Side-chain swaps in a nanobody against SecD

The target was preprotein translocase subunit SecD from Burkholderiales, possibly a single domain of it: MHAEDILPDTHDHVERHGVRIRKGTVGAFLANSRLWLDPACPVGQRRAAESALLRDAPALRALGLFDVLTPRDPGLRRLLDLG

The starting binder was a nanobody of 126 residues: EVQLVESGGGLVQPGGSLRLSCAASGRTDLTTLMAWFRQAPGQEREFVAGIDLLFGETLYADSVRGRFTNSRDNSKNTLYLQMNSLRAEDTAVYYCAATQVYDPDRIRTASHYAYWGQGTLVTVSS

In silico complex, binder last:
Amino acid sequence: MHAEDILPDTHDHVERHGVRIRKGTVGAFLANSRLWLDPACPVGQRRAAESALLRDAPALRALGLFDVLTPRDPGLRRLLDLG
Amino acid sequence: EVQLVESGGGLVQPGGSLRLSCAASGRTDLTTLMAWFRQAPGQEREFVAGIDLLFGETLYADSVRGRFTNSRDNSKNTLYLQMNSLRAEDTAVYYCAATQVYDPDRIRTASHYAYWGQGTLVTVSS
């Protein structure tokens, strides 16, 4: 199965099990995770990154990401309710 | 923090061209979205063109599609807006904006952007 079969290039999102999954969802998660973890991140930007991570988490669960991977950072695991 | 400085504005005749530059400095390694907005006198700031820095996609307001082109010089941390076939209604102060939070659904939304330049005036007049 190719990434294209999960999220076709002609669409910016698909629905899976009632969850909206945007093209590039894993990339978005990585970018916002890096920002959230940056000790130099301004408070407002960190809070915005946190909100984006929590908003995108259902899509990542629907894709099964956390069935095979887990964040190394304990704070990020706690934020996302991952053991 | 990210600091943005626009340049390249000026007076041009209808049908003419201008190239705007936005030089970025500071923590640009974490920037995920950049955009051009413009504001004409008495109007609200409006979206012109945006770029998704993670995936390289560009978006344009319908009013400028086919006439304006966003591009980026990664070696200089500079975003460009090539404006061709300029019209009187393109007269405005043009602003460069950036944000580090990645939310591409908000690329057209001014309030999503945390960092703004001071603006550069473009006047299209015969």

Both chains are numbered sequentially, without an antibody numbering scheme. All structures and binding effects described here were predicted by a model, and none was measured in a laboratory.

The site centered on a helical surface where target A28, A31, L35, A48 and A49 offered nonpolar contacts, with charged R22, D38 and R55 around them. The binder's CDR3 loop covered much of this surface, joined by R27 from CDR1 and by L54 and F55 from CDR2. Each round made one or more swaps in the working design, meaning the best design up to that point, and was judged against it.

1. The first round paired F55I in CDR2 with A114S in CDR3. F55 had rested against target G24, while A114 grazed target Q45. The ranking was essentially unchanged, and neither swap was kept. I55 lay against target K23, and target Q45 met S114 and hydrogen-bonded to binder Y115. Binder V101 lost touch with target A49, so gains and losses may have canceled.

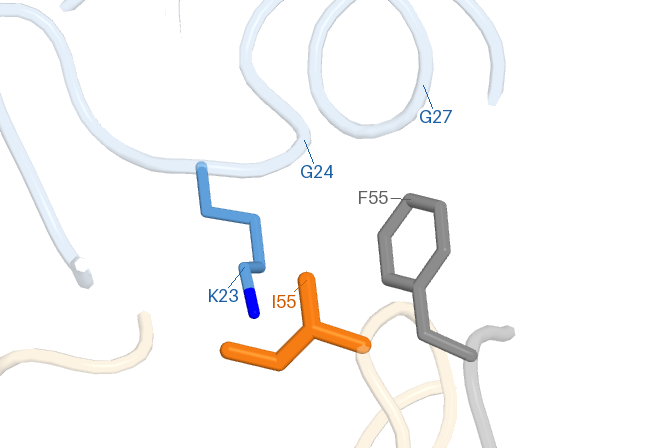
F55I is shown near target K23, G24 and G27, with the old side chain gray, the new one orange and target residues blue. Only one of the repeated predictions is pictured each time, with dashes for its possible hydrogen bonds; the description keeps to bonds found in a majority of the models.

2. V101M lengthened a CDR3 side chain nestled among target L35, Q45, A48 and A49. The swap was computed to be strongly unfavorable and was dropped. The model could not place the variant reliably, but a plausible explanation is that this shallow hollow fits compact valine better than long, flexible methionine.

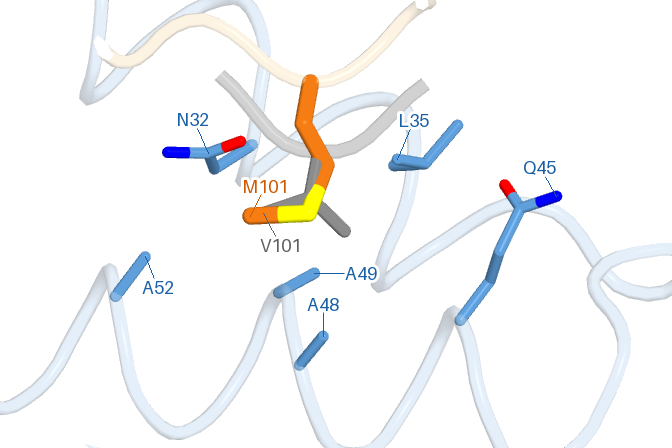
V101M is shown among target L35, Q45, A48 and A49.

3. D103L, P104Q, D105W and Y115K altered CDR3 together. D103 and D105 had formed salt bridges with target R55 and R22, respectively; P104 leaned on R22, and Y115 brushed target P42 and Q45. The variant ranked far worse and was discarded. No dependable binding geometry emerged. Replacing the arginines' acidic partners with hydrophobic residues was a likely cost, though no swap was isolated.

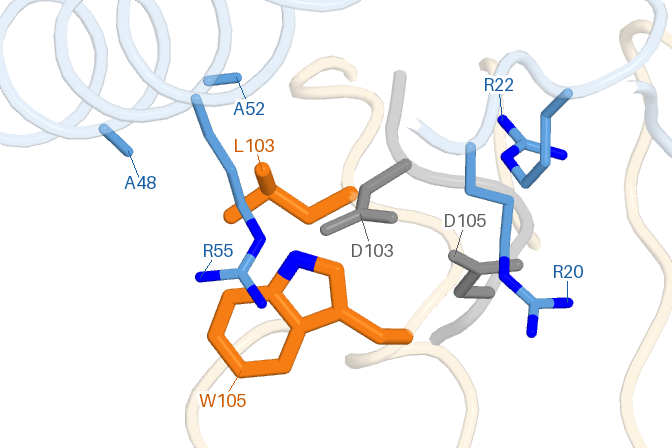
D105W and D103L are shown with target R20, R22 and R55.

4. D105T and Y115Q replaced the aspartate paired with target R22 and the tyrosine skimming target P42 and Q45. The result was a much poorer predicted binder and was set aside. Its contacts were uncertain. Threonine cannot balance arginine's charge, but losing the tyrosine ring may also have mattered.

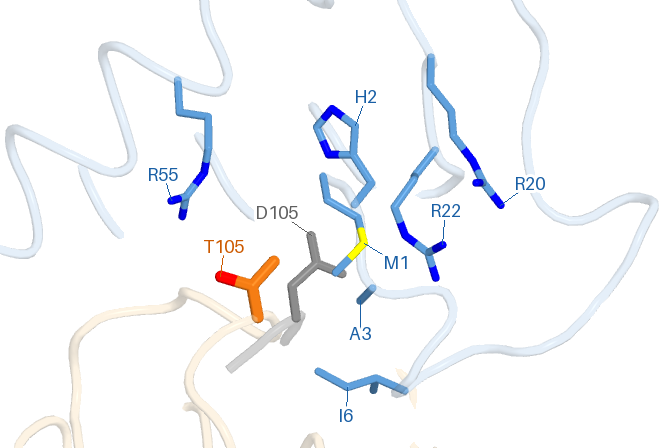
D105T is shown with target residues including R20, R22 and R55.

5. L30P in CDR1 came with Y115D. Both old residues made only light contact, L30 with target R34, L35 and D38, and Y115 with target P42 and Q45. The pair was predicted to destabilize the complex and was not kept. The binder's placement was unclear; proline may have constrained CDR1, or aspartate may have been a poor substitute for an aromatic ring.

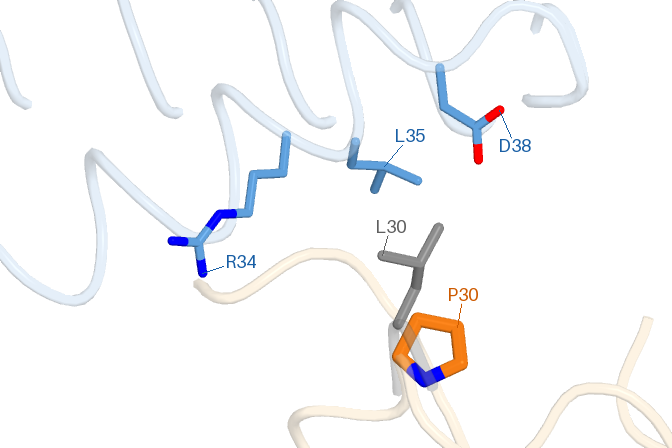
L30P is shown beside target R34, L35 and D38.

6. Y102T changed a CDR3 residue that lay against target A28 and hydrogen-bonded through its backbone to target N32. It ranked worse, so tyrosine stayed. The new contacts could not be trusted. Since threonine can make the same backbone bond, the likelier loss was the ring's broad cover over the small alanine.

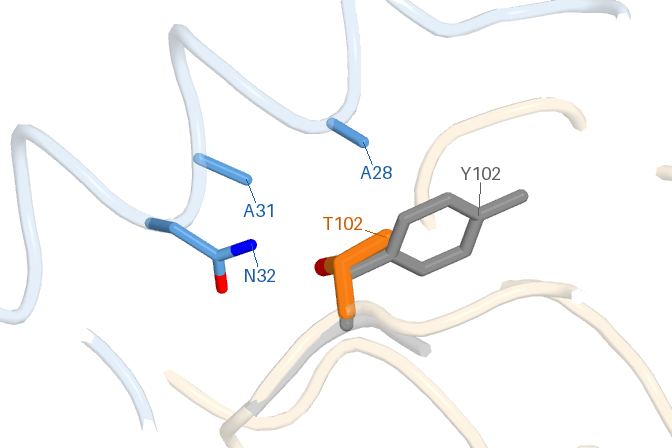
Y102T is shown with target A28, A31 and N32.

7. E57Q neutralized a CDR2 residue that had no consistent target contact. The swap was computed to be roughly neutral and was not adopted. Q57 found no regular partner either, which fit the result. Binder R106 no longer sat near the similarly charged target R55, with no evident benefit.

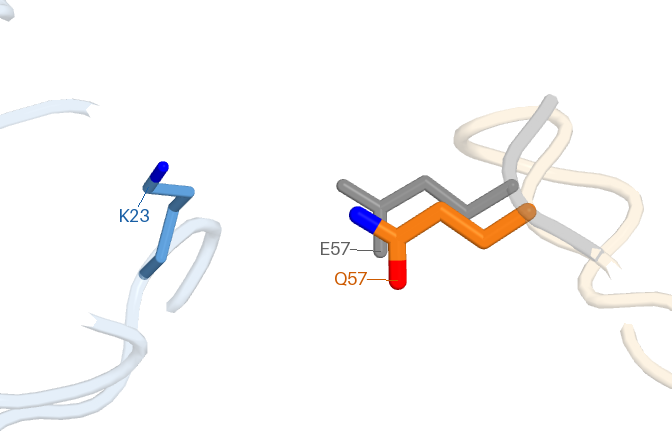
E57Q is shown near target K23.

8. This round combined R27H, Y102Q, D105Y and Y115S. R27 and D105 had made salt bridges to target D38 and R22, Y102 had engaged target A28 and N32, and Y115 had grazed target P42 and Q45. The combination was computed to be highly unfavorable and was dropped. It yielded no reliable arrangement, perhaps because charge pairing and the original aromatic contacts were removed at once.

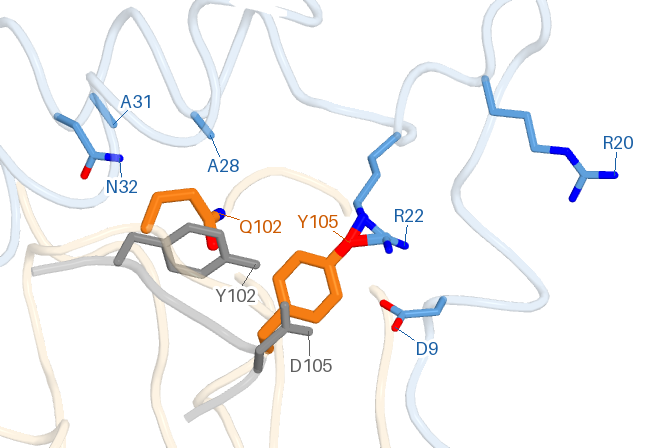
Y102Q and D105Y are shown with target R22, A28, A31 and N32.

9. L30H and P104Q put polar side chains where leucine had brushed target R34, L35 and D38 and proline had leaned on target R22. The variant ranked about level, leaving the working design as it was. H30 just reached D38, and Q104 still lay against R22, suggesting that this contact did not require proline.

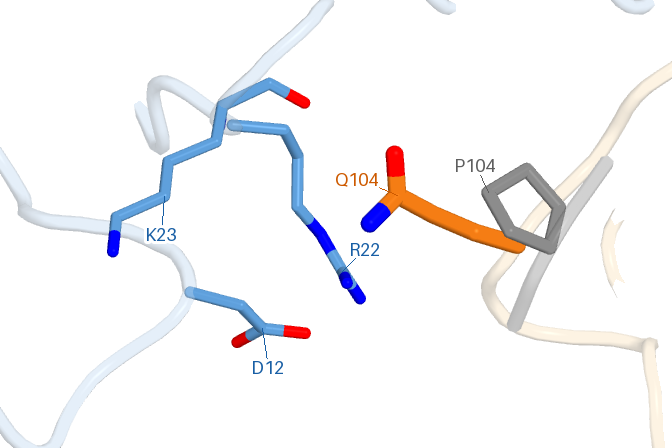
P104Q is shown near target D12, R22 and K23.

10. L30T, L54G, F55L and D103F spanned all three loops. L30 had lightly touched target R34, L35 and D38; L54 and F55 had met target A31 and G24; and D103 had paired with target R55. Predicted to destabilize the complex severely, the set was rejected. Its geometry was unresolved. The missing acidic partner for R55 and the side chain removed at position 54 were both plausible causes.

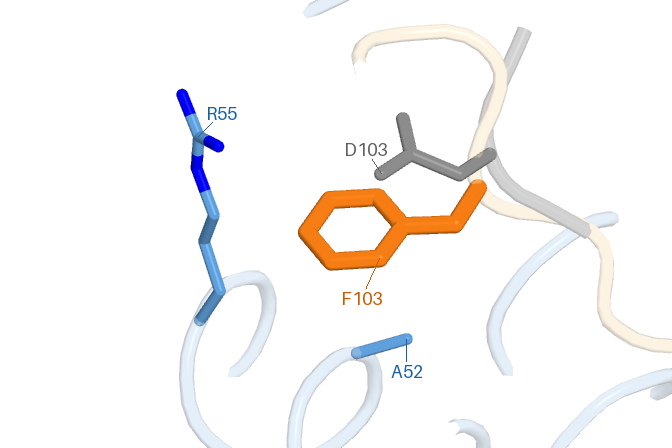
D103F is shown beside target A52 and R55.

11. L54F enlarged the residue resting on target A31, while Y115F removed the hydroxyl from the tyrosine near target P42 and Q45. This gave a poorer predicted binder, and both swaps were dropped. With no trustworthy placement, crowding at A31 could not be distinguished from a need for the hydroxyl.

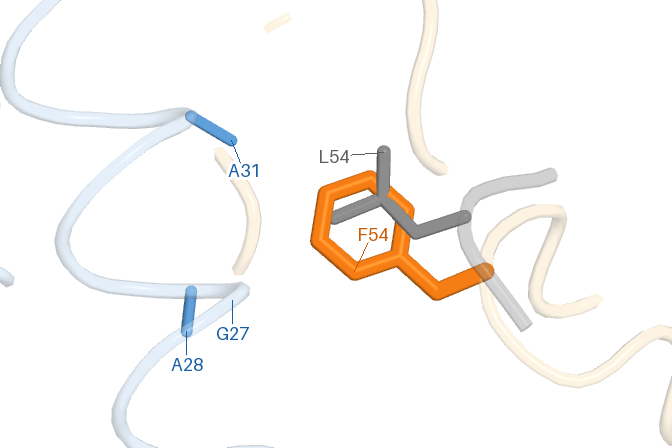
L54F is shown with target G27, A28 and A31.

12. D29S in CDR1 accompanied Q100K in CDR3. D29 had no regular target partner, and Q100 lay against target L35. The pair was computed to be favorable and entered the working design. S29 stayed free, while K100 kept the L35 contact, presumably through its hydrocarbon stem. Elsewhere, binder L30 settled onto target L35 and D38, and binder Y115 hydrogen-bonded to target Q45. Binder R106 moved clear of target R55, although V101 lost target A49. The benefit may have come from this reseating, and neither swap could be credited alone.

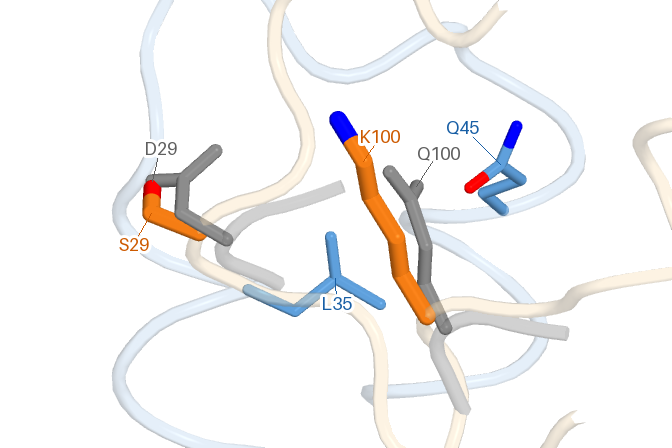
Q100K and D29S are shown with target L35 and Q45.

13. L30P, Y102L, P104D and Y115L came next. L30 now rested on target R34, L35 and D38, Y102 engaged target A28 and N32, P104 met target R22, and Y115 both touched and hydrogen-bonded to target Q45. The variant ranked far worse and was discarded. The model gave no firm placement. Leucine could not reproduce the hydroxyl or flat ring of either tyrosine, one of several possible costs.

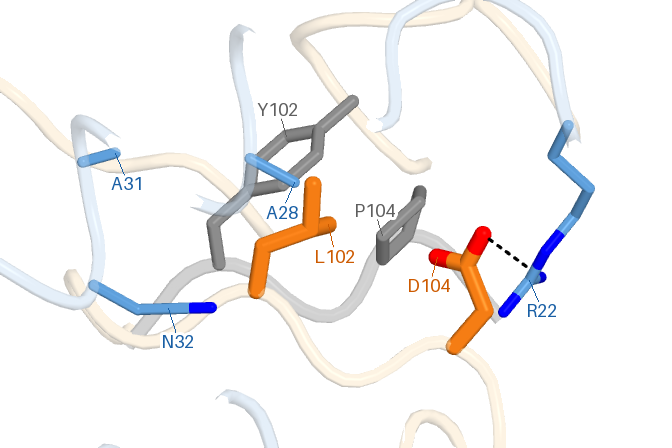
Y102L and P104D are shown with target R22, A28, A31 and N32.

14. K100V and V101Y changed neighbors that both touched target L35, with V101 also reaching target Q45 and A48. A much poorer predicted binder resulted, so neither was kept. Its contacts were indeterminate. As in round 2, a larger residue at 101 may not have fitted, though branching near the backbone at 100 could also have hurt.

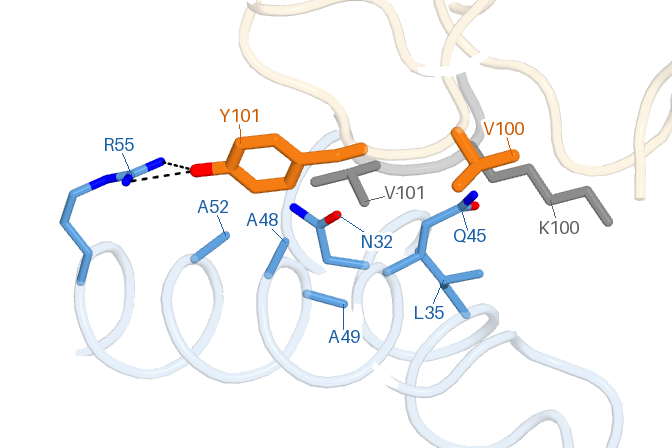
V101Y and K100V are shown among target L35, Q45, A48 and A49.

15. T31I in CDR1 and A110E in CDR3 were combined with F55I and A114S. T31 and A110 had no persistent target contact, whereas F55 lay on target G24 and A114 on target Q45. The set was predicted to stabilize the complex, and all four swaps were carried forward. I31, I55 and E110 had no consistent partners, S114 only grazed Q45, and binder Y115 lost its close fit against Q45, so the contacts did not explain the gain. Because F55I with A114S had been neutral in round 1, the other swaps or the changed background probably contributed.

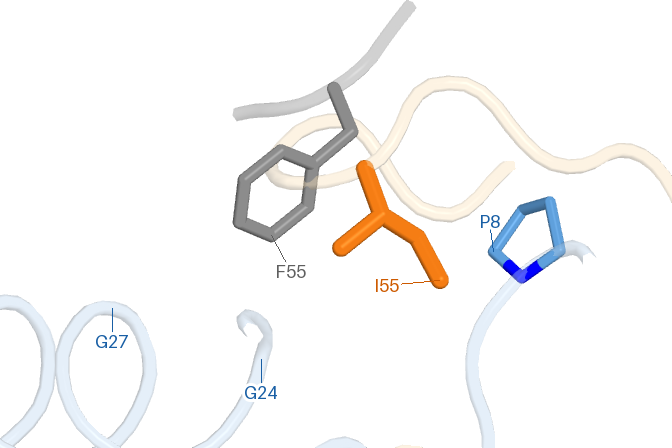
F55I is shown near target P8, G24 and G27.

16. K100I replaced the lysine lying against target L35. It was computed to be strongly unfavorable, and lysine remained. No reliable complex emerged. Glutamine and lysine had both been accommodated, whereas valine and isoleucine appeared in far worse variants, suggesting a preference for a flexible stem with a polar tip.

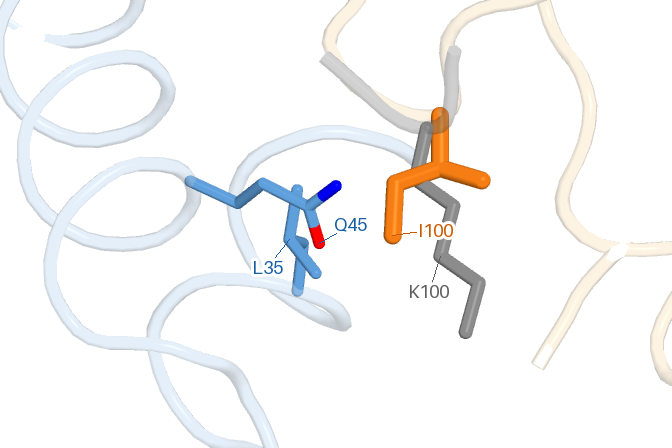
K100I is shown with target L35 and Q45.

17. S29T and D105E each added a carbon. In the current working model, S29 brushed target R34, and D105 had no consistent contact. The variant ranked worse and was not adopted. T29 lacked a regular partner, yet E105 formed salt bridges with target R20 and R22. These contacts did not account for the decline, a reminder that added salt bridges need not improve predicted binding.

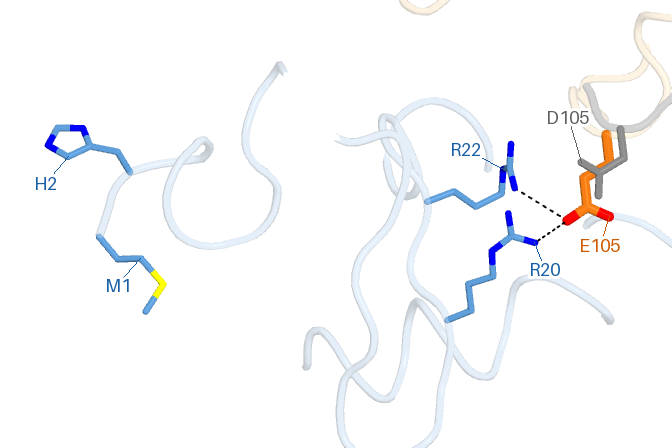
D105E is shown with target M1, H2, R20 and R22.

18. T99S removed a methyl group from a CDR3 residue with no sustained target contact. The variant was a better predicted binder and became the working design. S99 also stayed off the target, but binder L54 regained contact with target A31, and Y115 again fitted against target Q45. The effect was probably indirect, perhaps through how the loops sat.

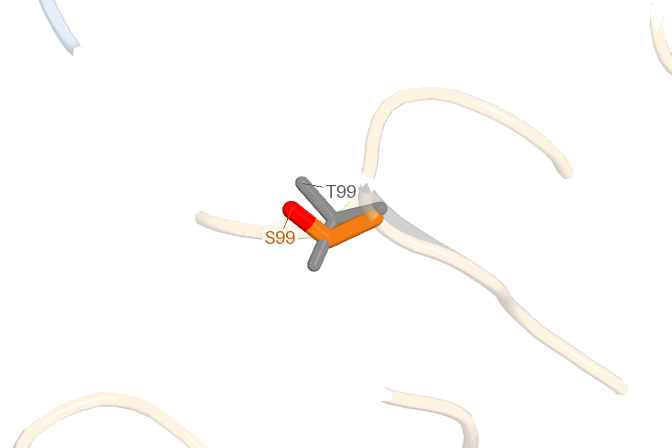
T99S is shown with the old binder laid onto the new pose and no target residue near enough to draw.

The best design overall came from round 18: EVQLVESGGGLVQPGGSLRLSCAASGRTSLITLMAWFRQAPGQEREFVAGIDLLIGETLYADSVRGRFTNSRDNSKNTLYLQMNSLRAEDTAVYYCAASKVYDPDRIRTESHYSYWGQGTLVTVSS

It carried D29S, T31I, F55I, T99S, Q100K, A110E and A114S, and ranked far better than the start. Its interface was predicted with moderate confidence. In that model, binder D105 paired with target R22, and I55 rested on target K23. Binder E57 formed a salt bridge with K23 while lying near the similarly charged target D12.

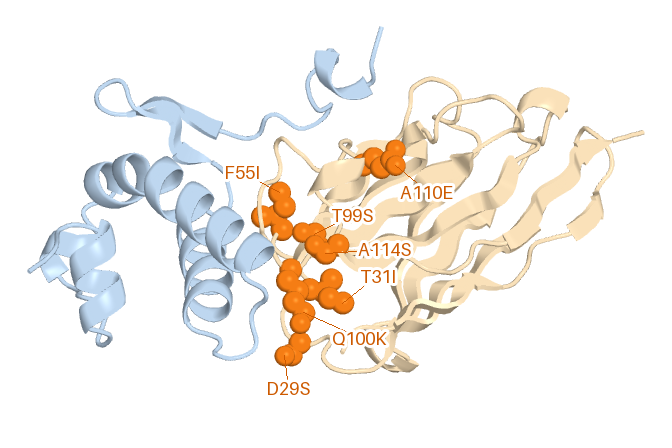
The final complex is shown with the target pale blue, the binder pale orange and side chains that differ from the start as orange spheres.

Against this target, the predictions favored an interface carried by CDR3: a flexible, polar-tipped residue at 100 along target L35, compact valine at 101 among target L35, Q45 and A48, and tyrosine at 102 over target A28, with its backbone bonded to target N32. They also favored aspartates at 103 and 105 facing target R55 and R22, arginine at 27 facing target D38, leucine at 54 on target A31, and tyrosine at 115 beside target Q45, although these positions were changed only in combinations. Leucine at 30 and proline at 104 added contact but tolerated histidine and glutamine in the starting background.

The predictions disfavored bulk at 101, branching near the backbone at 100, loss of the ring at 102, and combinations that removed the salt bridges or put proline at 30. The computed gains came from preserving that core while adjusting residues beside it, many of which had little direct contact with the target.